# Side-chain replacements in a minibinder against a Planctomycetota protein-tyrosine-phosphatase

Target, a protein-tyrosine-phosphatase from Planctomycetota (possibly a single domain): MTKRVLFLCTANYYRSRFAEHLFNHLAQNAGLPWHADSRGLNVDGWGDIGAISRFTVDALHQRGIPVNGQHRHPRALTQEDLDQSHLVVAVKEAEHRRLMAEQFPQWTDRVEYWHIHDIDCAVPDDTIPVLEQHVCDLVQRLSAAEHDGPNRHRAAQQGAC

Starting minibinder: MNLKGKLSADTLTYLVDKYVKDLGEPPSEIDSTPEAIRKYFPDISLENAKRFQKLMEARVRRSQ

This is the structural model for those sequences.
Amino acid sequence: MTKRVLFLCTANYYRSRFAEHLFNHLAQNAGLPWHADSRGLNVDGWGDIGAISRFTVDALHQRGIPVNGQHRHPRALTQEDLDQSHLVVAVKEAEHRRLMAEQFPQWTDRVEYWHIHDIDCAVPDDTIPVLEQHVCDLVQRLSAAEHDGPNRHRAAQQGAC
Amino acid sequence: MNLKGKLSADTLTYLVDKYVKDLGEPPSEIDSTPEAIRKYFPDISLENAKRFQKLMEARVRRSQ
């Protein structure tokens, strides 16, 4: 049975969409029985300029990851999304922990928080490589867990990230 | 939307995509100047405008 990871950012337009597509590409190539989806913690009021950030599409294309021109629009996080997920990752704790506590208080301490933007500015040239490394590390961690029991994590490392 | 407070990366990339869409053509270096940005977003703070400009510079490079 395929396990689900859920990536969260604020708008589900840029960061969590990059993480979702990169994860699925790496997981599919590795035969990892995991599938990623993504949601936003505050999705309203932004107008309809497109389904996904151009910065995300360009970053994926630069990495040879094929995305088509048809993408779903941002979606707000629901309780059902959380209940269906085996792992939930929010990409910036400083931004996302408070939003989780307000909307889904029982999940606030169950989310894995990353710290993608705590030091740097929001420019894609700085943000995307850090986010990419976190996604690659996650794929490697999950791959190790799927092949072995506890304490065999290093045997499953991939070099293609 | 409060353009004077610190904007998230999601919000900034969204606003850049909106600005470029509203240009109606591929952006050039003249679209990345502080003057062009402030004309479109008169209430933008200096800090957010600098971040917006950096994103626009990246966007212009990809258009070349």

All structures and outcomes here were predicted by computer, and none was measured in an experiment.

## Ala9Val + Tyr14Trp

In the binder's first helix, Ala9 touched target Tyr14, Arg15 and Ala122. Binder Tyr14 lay against target Tyr13, Trp46 and Ile49 and hydrogen-bonded to the Gly47 backbone. With both enlarged, the variant ranked about level with the starting design and was not kept. Its placement on the target was uncertain, so neither replacement could be interpreted structurally.

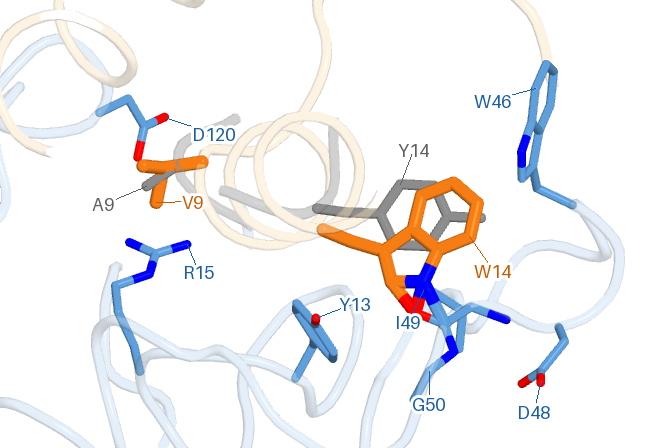
Ala9Val + Tyr14Trp near target Tyr13, Arg15, Trp46 and Ile49, with old side chains gray, new ones orange and target residues blue. In every panel, a dashed line is a polar contact in that particular model; the text counts only contacts that most of the models share.

## Ala9Gln

Binder Ala9, beside target Tyr14, Arg15 and Ala122, was next replaced alone with glutamine. This variant ranked worse than the starting design and had no reliable binding position. A long polar side chain may fit poorly in a space that accommodated a methyl group.

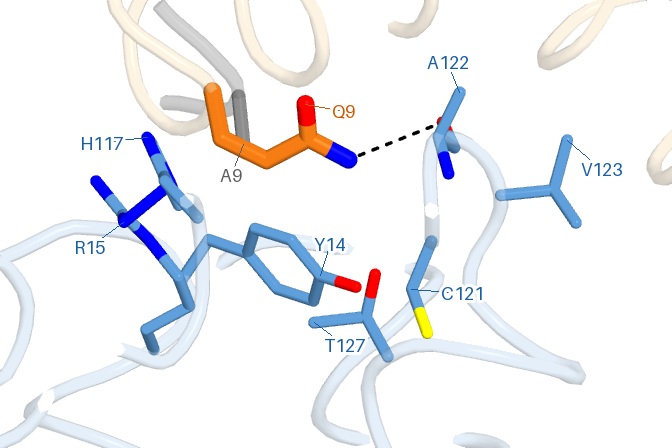
Ala9Gln with target Tyr14, Arg15, Cys121 and Ala122.

## Lys18Arg

Lys18, in the binder's first helix, rested against target Ile49. Substituting arginine left the ranking essentially unchanged, and lysine stayed. The new contacts were uncertain, although the similar length and charge of the two residues would be consistent with a neutral result.

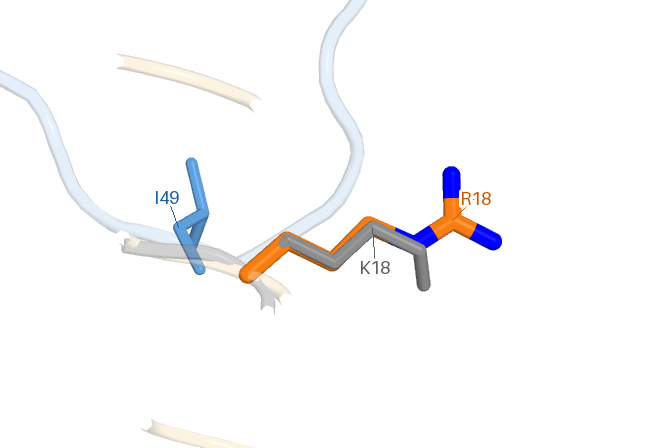
Lys18Arg beside target Ile49.

## Leu55Tyr

Leu55, in the binder's third helix, made nonpolar contacts with target Phe55 and Pro124. The tyrosine variant ranked better and became the best design so far. Tyr55 lay against target Val123 and Pro124 and hydrogen-bonded to the Ala122 backbone. Combining a broad ring with a polar anchor probably suited this edge of the site, even though binder Asp17 lost its hydrogen bond to target Ser53.

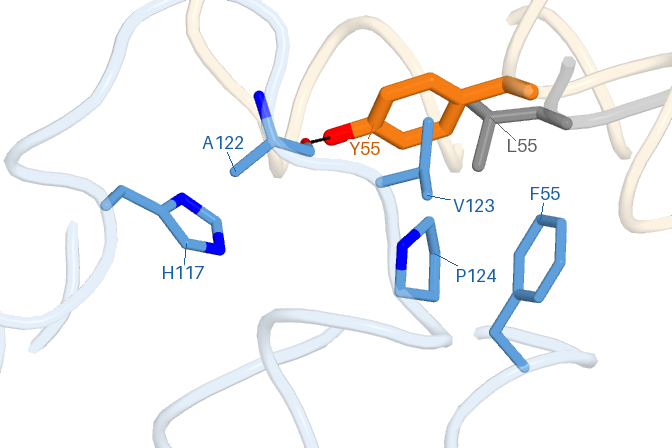
Leu55Tyr among target Phe55, Ala122, Val123 and Pro124.

## Asp17Ser

Asp17, in the binder's first helix, touched target Tyr13 and Arg54, forming hydrogen bonds to the former and to the backbone of the latter. Serine here ranked far worse than the best design so far, and the binder could not be placed with confidence. Shorter and uncharged, serine probably could not reproduce the carboxylate's interactions.

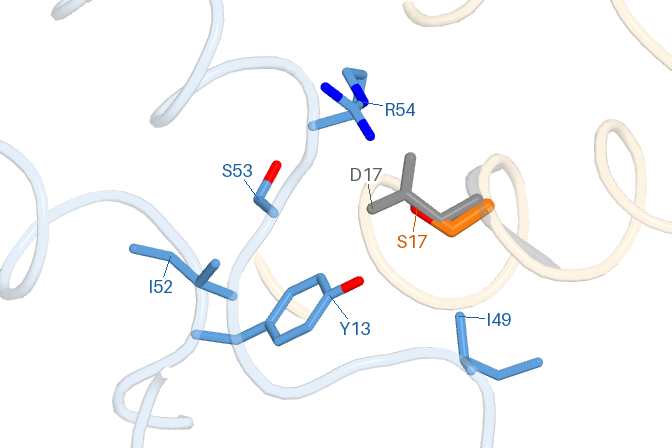
Asp17Ser laid onto the earlier design's pose, with target Tyr13, Ser53 and Arg54.

## Arg62Gln

Near the end of the binder's third helix, Arg62 formed a salt bridge with target Asp125. Glutamine ranked better and was carried forward with Tyr55. It hydrogen-bonded to target Asp58 and touched Phe55, while binder Ala58 also came into contact with Phe55. This closer fit may have outweighed the salt bridge, since exposed charge pairs often contribute little in water.

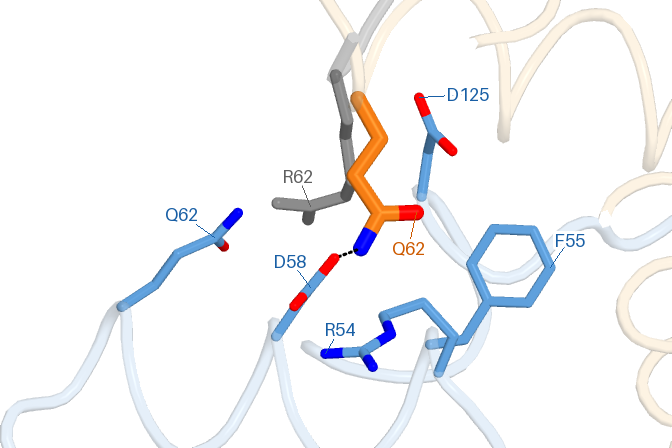
Arg62Gln with target Phe55, Asp58 and Asp125.

## Arg59Asp

Arg59, one helical turn earlier in the binder, lay against target Phe55 and Arg54, bringing two positive charges close together. Reversing its charge produced a variant that ranked far worse than the best design so far.

Asp59 did form a salt bridge with target Arg54, as did binder Asp17, and both Asp59 and binder Tyr55 touched target Phe55. However, Asp59 also approached the negative target Asp58, and binder Ala58 and Gln62 lost contact with Phe55. The new repulsion and disturbed packing probably cost more than the salt bridges supplied.

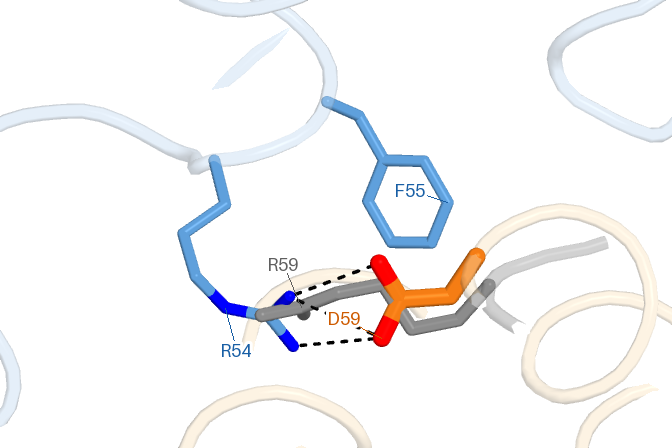
Arg59Asp beside target Arg54 and Phe55.

## Asp17Asn

Binder Asp17, still hydrogen-bonded to target Tyr13 and the Arg54 backbone, was replaced with its amide counterpart. The ranking was far worse, and no dependable arrangement of the complex emerged. Because asparagine nearly matches aspartate in shape, the result suggested a need for the negative charge or for two hydrogen-bond-accepting oxygens.

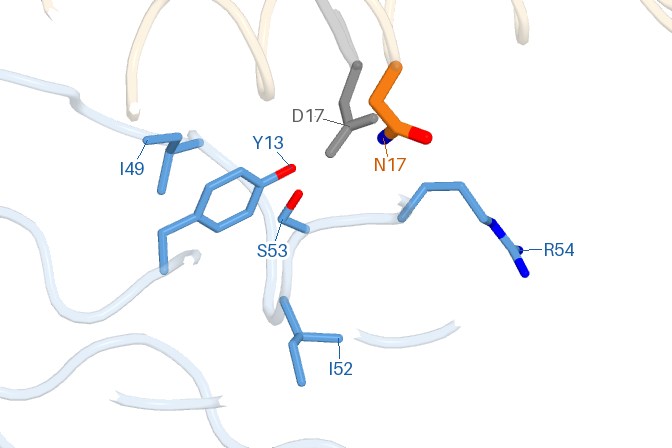
Asp17Asn with target Tyr13, Ser53 and Arg54.

## Ser8Gly + Val16Leu

Ser8, in the loop before the binder's first helix, touched target Thr10, while Val16 within that helix touched target Phe55. Together, the replacements ranked far worse than the best design so far and left the binding position unresolved. Glycine may have loosened the start of the helix, or leucine may have crowded the interface, but their effects could not be separated.

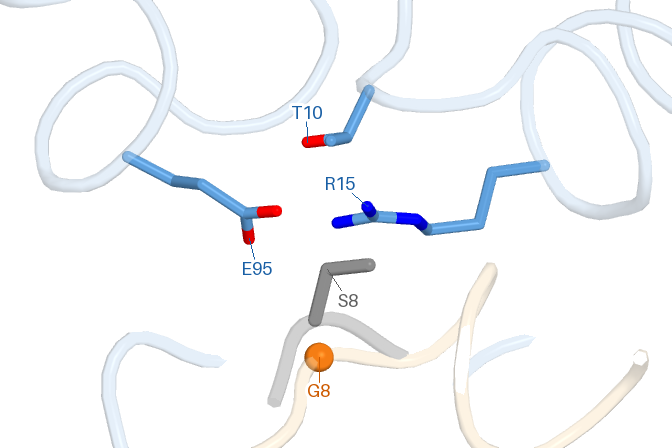
Ser8Gly laid onto the earlier design's pose, near target Thr10, Arg15 and Glu95.

## Lys18Ile + Arg59Val

Binder Lys18 now contacted target Trp46 and Ile49, and binder Arg59 contacted target Arg54 and Phe55. Exchanging both for branched hydrophobic residues gave a worse ranking, so neither was retained.

Ile18 reached only Ile49, whereas Val59 kept both neighbours without the charge repulsion. Elsewhere, binder Asp17 gained a salt bridge with target Arg54, and binder Lys6 approached the similarly charged target Lys92. Reduced reach or the new repulsion could have contributed, but the loss could not be assigned to either replacement.

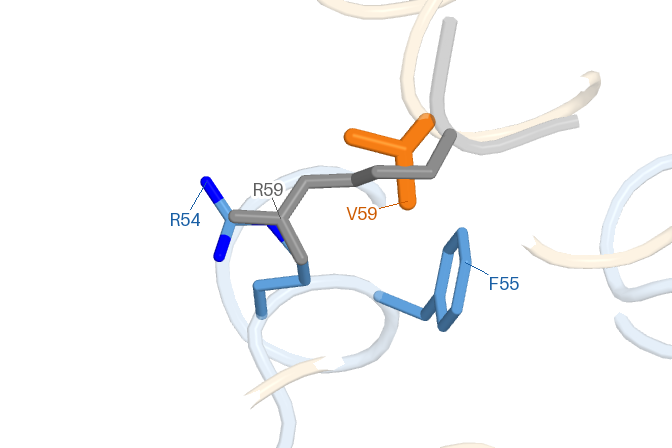
Arg59Val beside target Arg54 and Phe55.

## Val16Met

Binder Val16, against target Phe55, was replaced alone with methionine. This ranked far worse than the best design so far. Met16 still touched Phe55, so the contacts offered no explanation. Taken with the leucine-containing variant, the result hinted that longer side chains fit poorly here.

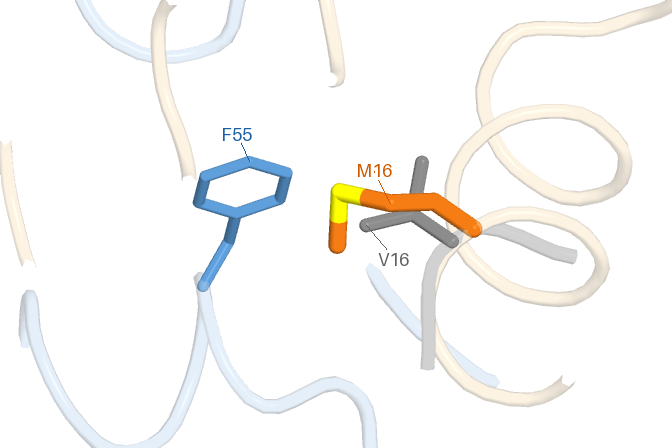
Val16Met beside target Phe55.

## Leu15Met

Leu15, in the binder's first helix, touched target Trp46. Methionine made no appreciable difference to the ranking, and leucine was kept. Met15 had no consistent contact with the target, suggesting that this position contributed little to the interface.

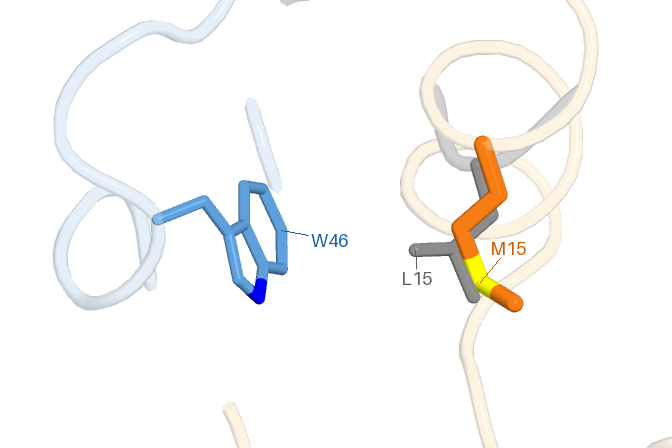
Leu15Met near target Trp46.

## Thr13Ser

Thr13, in the binder's first helix, sat against target Tyr14 and Phe55. Removing its methyl group gave a variant that ranked better, and Ser13 joined Tyr55 and Gln62 in the best design so far. Serine kept both aromatic neighbours, and binder Tyr55 gained contact with target Phe55. The smaller residue may have let the two helices settle more closely around that ring.

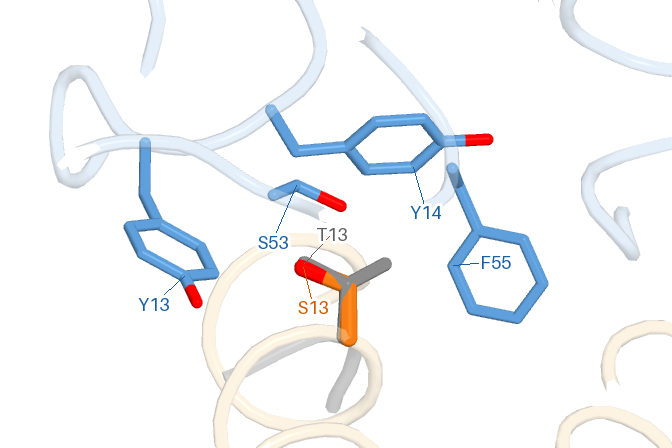
Thr13Ser with target Tyr13, Tyr14, Ser53 and Phe55.

## Ser13Glu

The new binder Ser13, adjoining target Tyr14 and Phe55, was then replaced with glutamate. The variant ranked far worse, with no trustworthy placement on the target. If space here was tight enough to favor serine over threonine, glutamate would have been both too large and costly to bury as a charge.

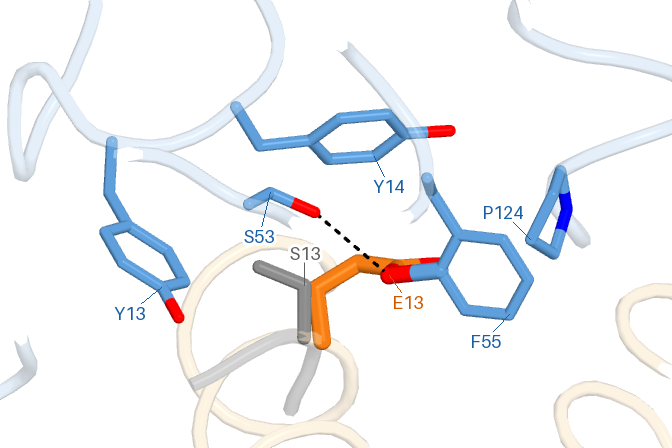
Ser13Glu with target Tyr13, Tyr14, Ser53 and Phe55.

## Asp17Glu

Binder Asp17, with its hydrogen bonds to target Tyr13 and the Arg54 backbone, was lengthened by one methylene group. Glutamate ranked far worse than the best design so far.

Glu17 only grazed target Tyr13, Ile49 and Arg54. Binder Val16 also lost contact with target Phe55, and binder Lys21 lost its hydrogen bond to the target Asp48 backbone. Alongside the serine and asparagine results, this suggested that the site required both a carboxylate and the particular reach of aspartate.

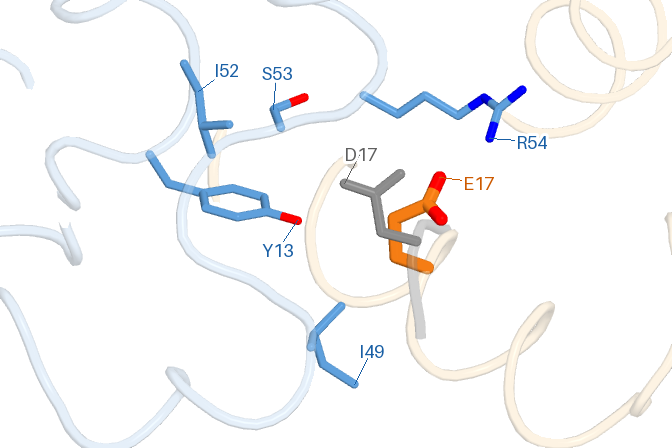
Asp17Glu with target Tyr13, Ile49 and Arg54.

## Leu23Lys + Ser32Ala

Neither Leu23, in the binder's first helix, nor Ser32, in a binder loop, made lasting contact with the target. The double replacement ranked better, and both changes were kept.

The new residues were also out of regular contact with the target. Elsewhere, binder Gln62 gained contact with target Asp58, and binder Val16 lost contact with target Phe55. These shifts did not clearly explain the gain, which may have arisen through the binder's own fold and could not be credited to one replacement.

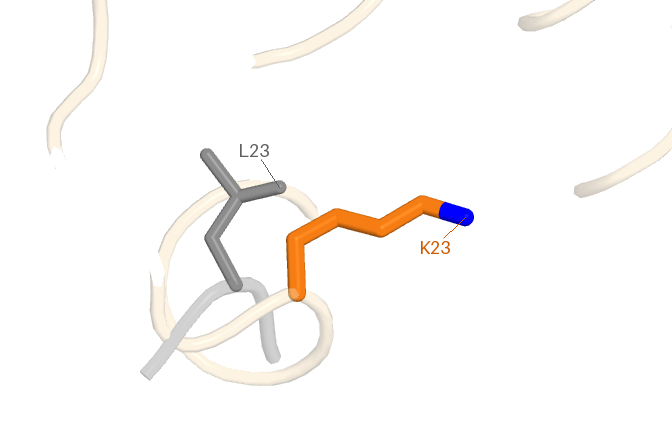
Leu23Lys, with no target residue close enough to be drawn.

## The resulting design

The best design overall carried Thr13Ser + Leu23Lys + Ser32Ala + Leu55Tyr + Arg62Gln. It ranked far better than the starting design, and its interface was predicted with confidence.

Final sequence: MNLKGKLSADTLSYLVDKYVKDKGEPPSEIDATPEAIRKYFPDISLENAKRFQKYMEARVRQSQ

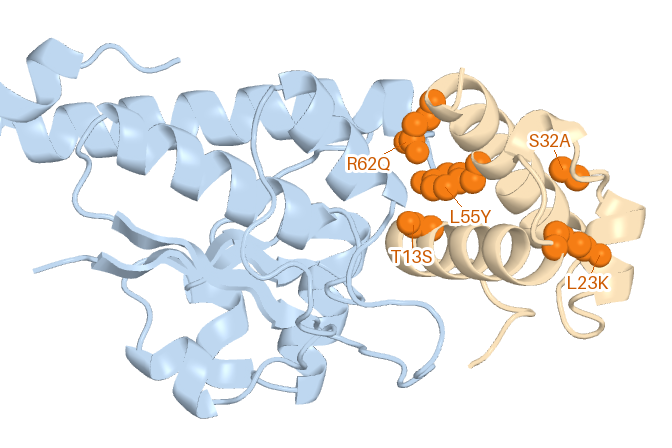
The whole final complex, with the target pale blue, the binder pale orange and side chains that differ from the start as orange spheres.

## What the predictions favor for this target

In the binder's first helix, the predictions favor aspartate at position 17, hydrogen-bonded to target Tyr13 and the Arg54 backbone. They favor small residues nearby: alanine at 9, valine at 16 and serine at 13, which in the final model also hydrogen-bonded to target Ser53. Binder Asp10 formed a salt bridge with target Arg15 and hydrogen bonds to the backbone of Thr10, Ala11 and Arg15, but was never varied. Binder Tyr14 lay against target Tyr13, Trp46 and Ile49, but was never varied alone.

In the binder's third helix, the predictions favor tyrosine at 55, spanning target Phe55 and the Ala122 to Pro124 segment, and glutamine at 62, hydrogen-bonded to target Asp58. Arginine remained the preferred residue at 59 despite its proximity to target Arg54.

The replacements to avoid, on these predictions, are changes to binder Asp17, long side chains at 9, 13 or 16, and aspartate at 59. A close fit around target Phe55 appeared to matter more for predicted binding than additional salt bridges.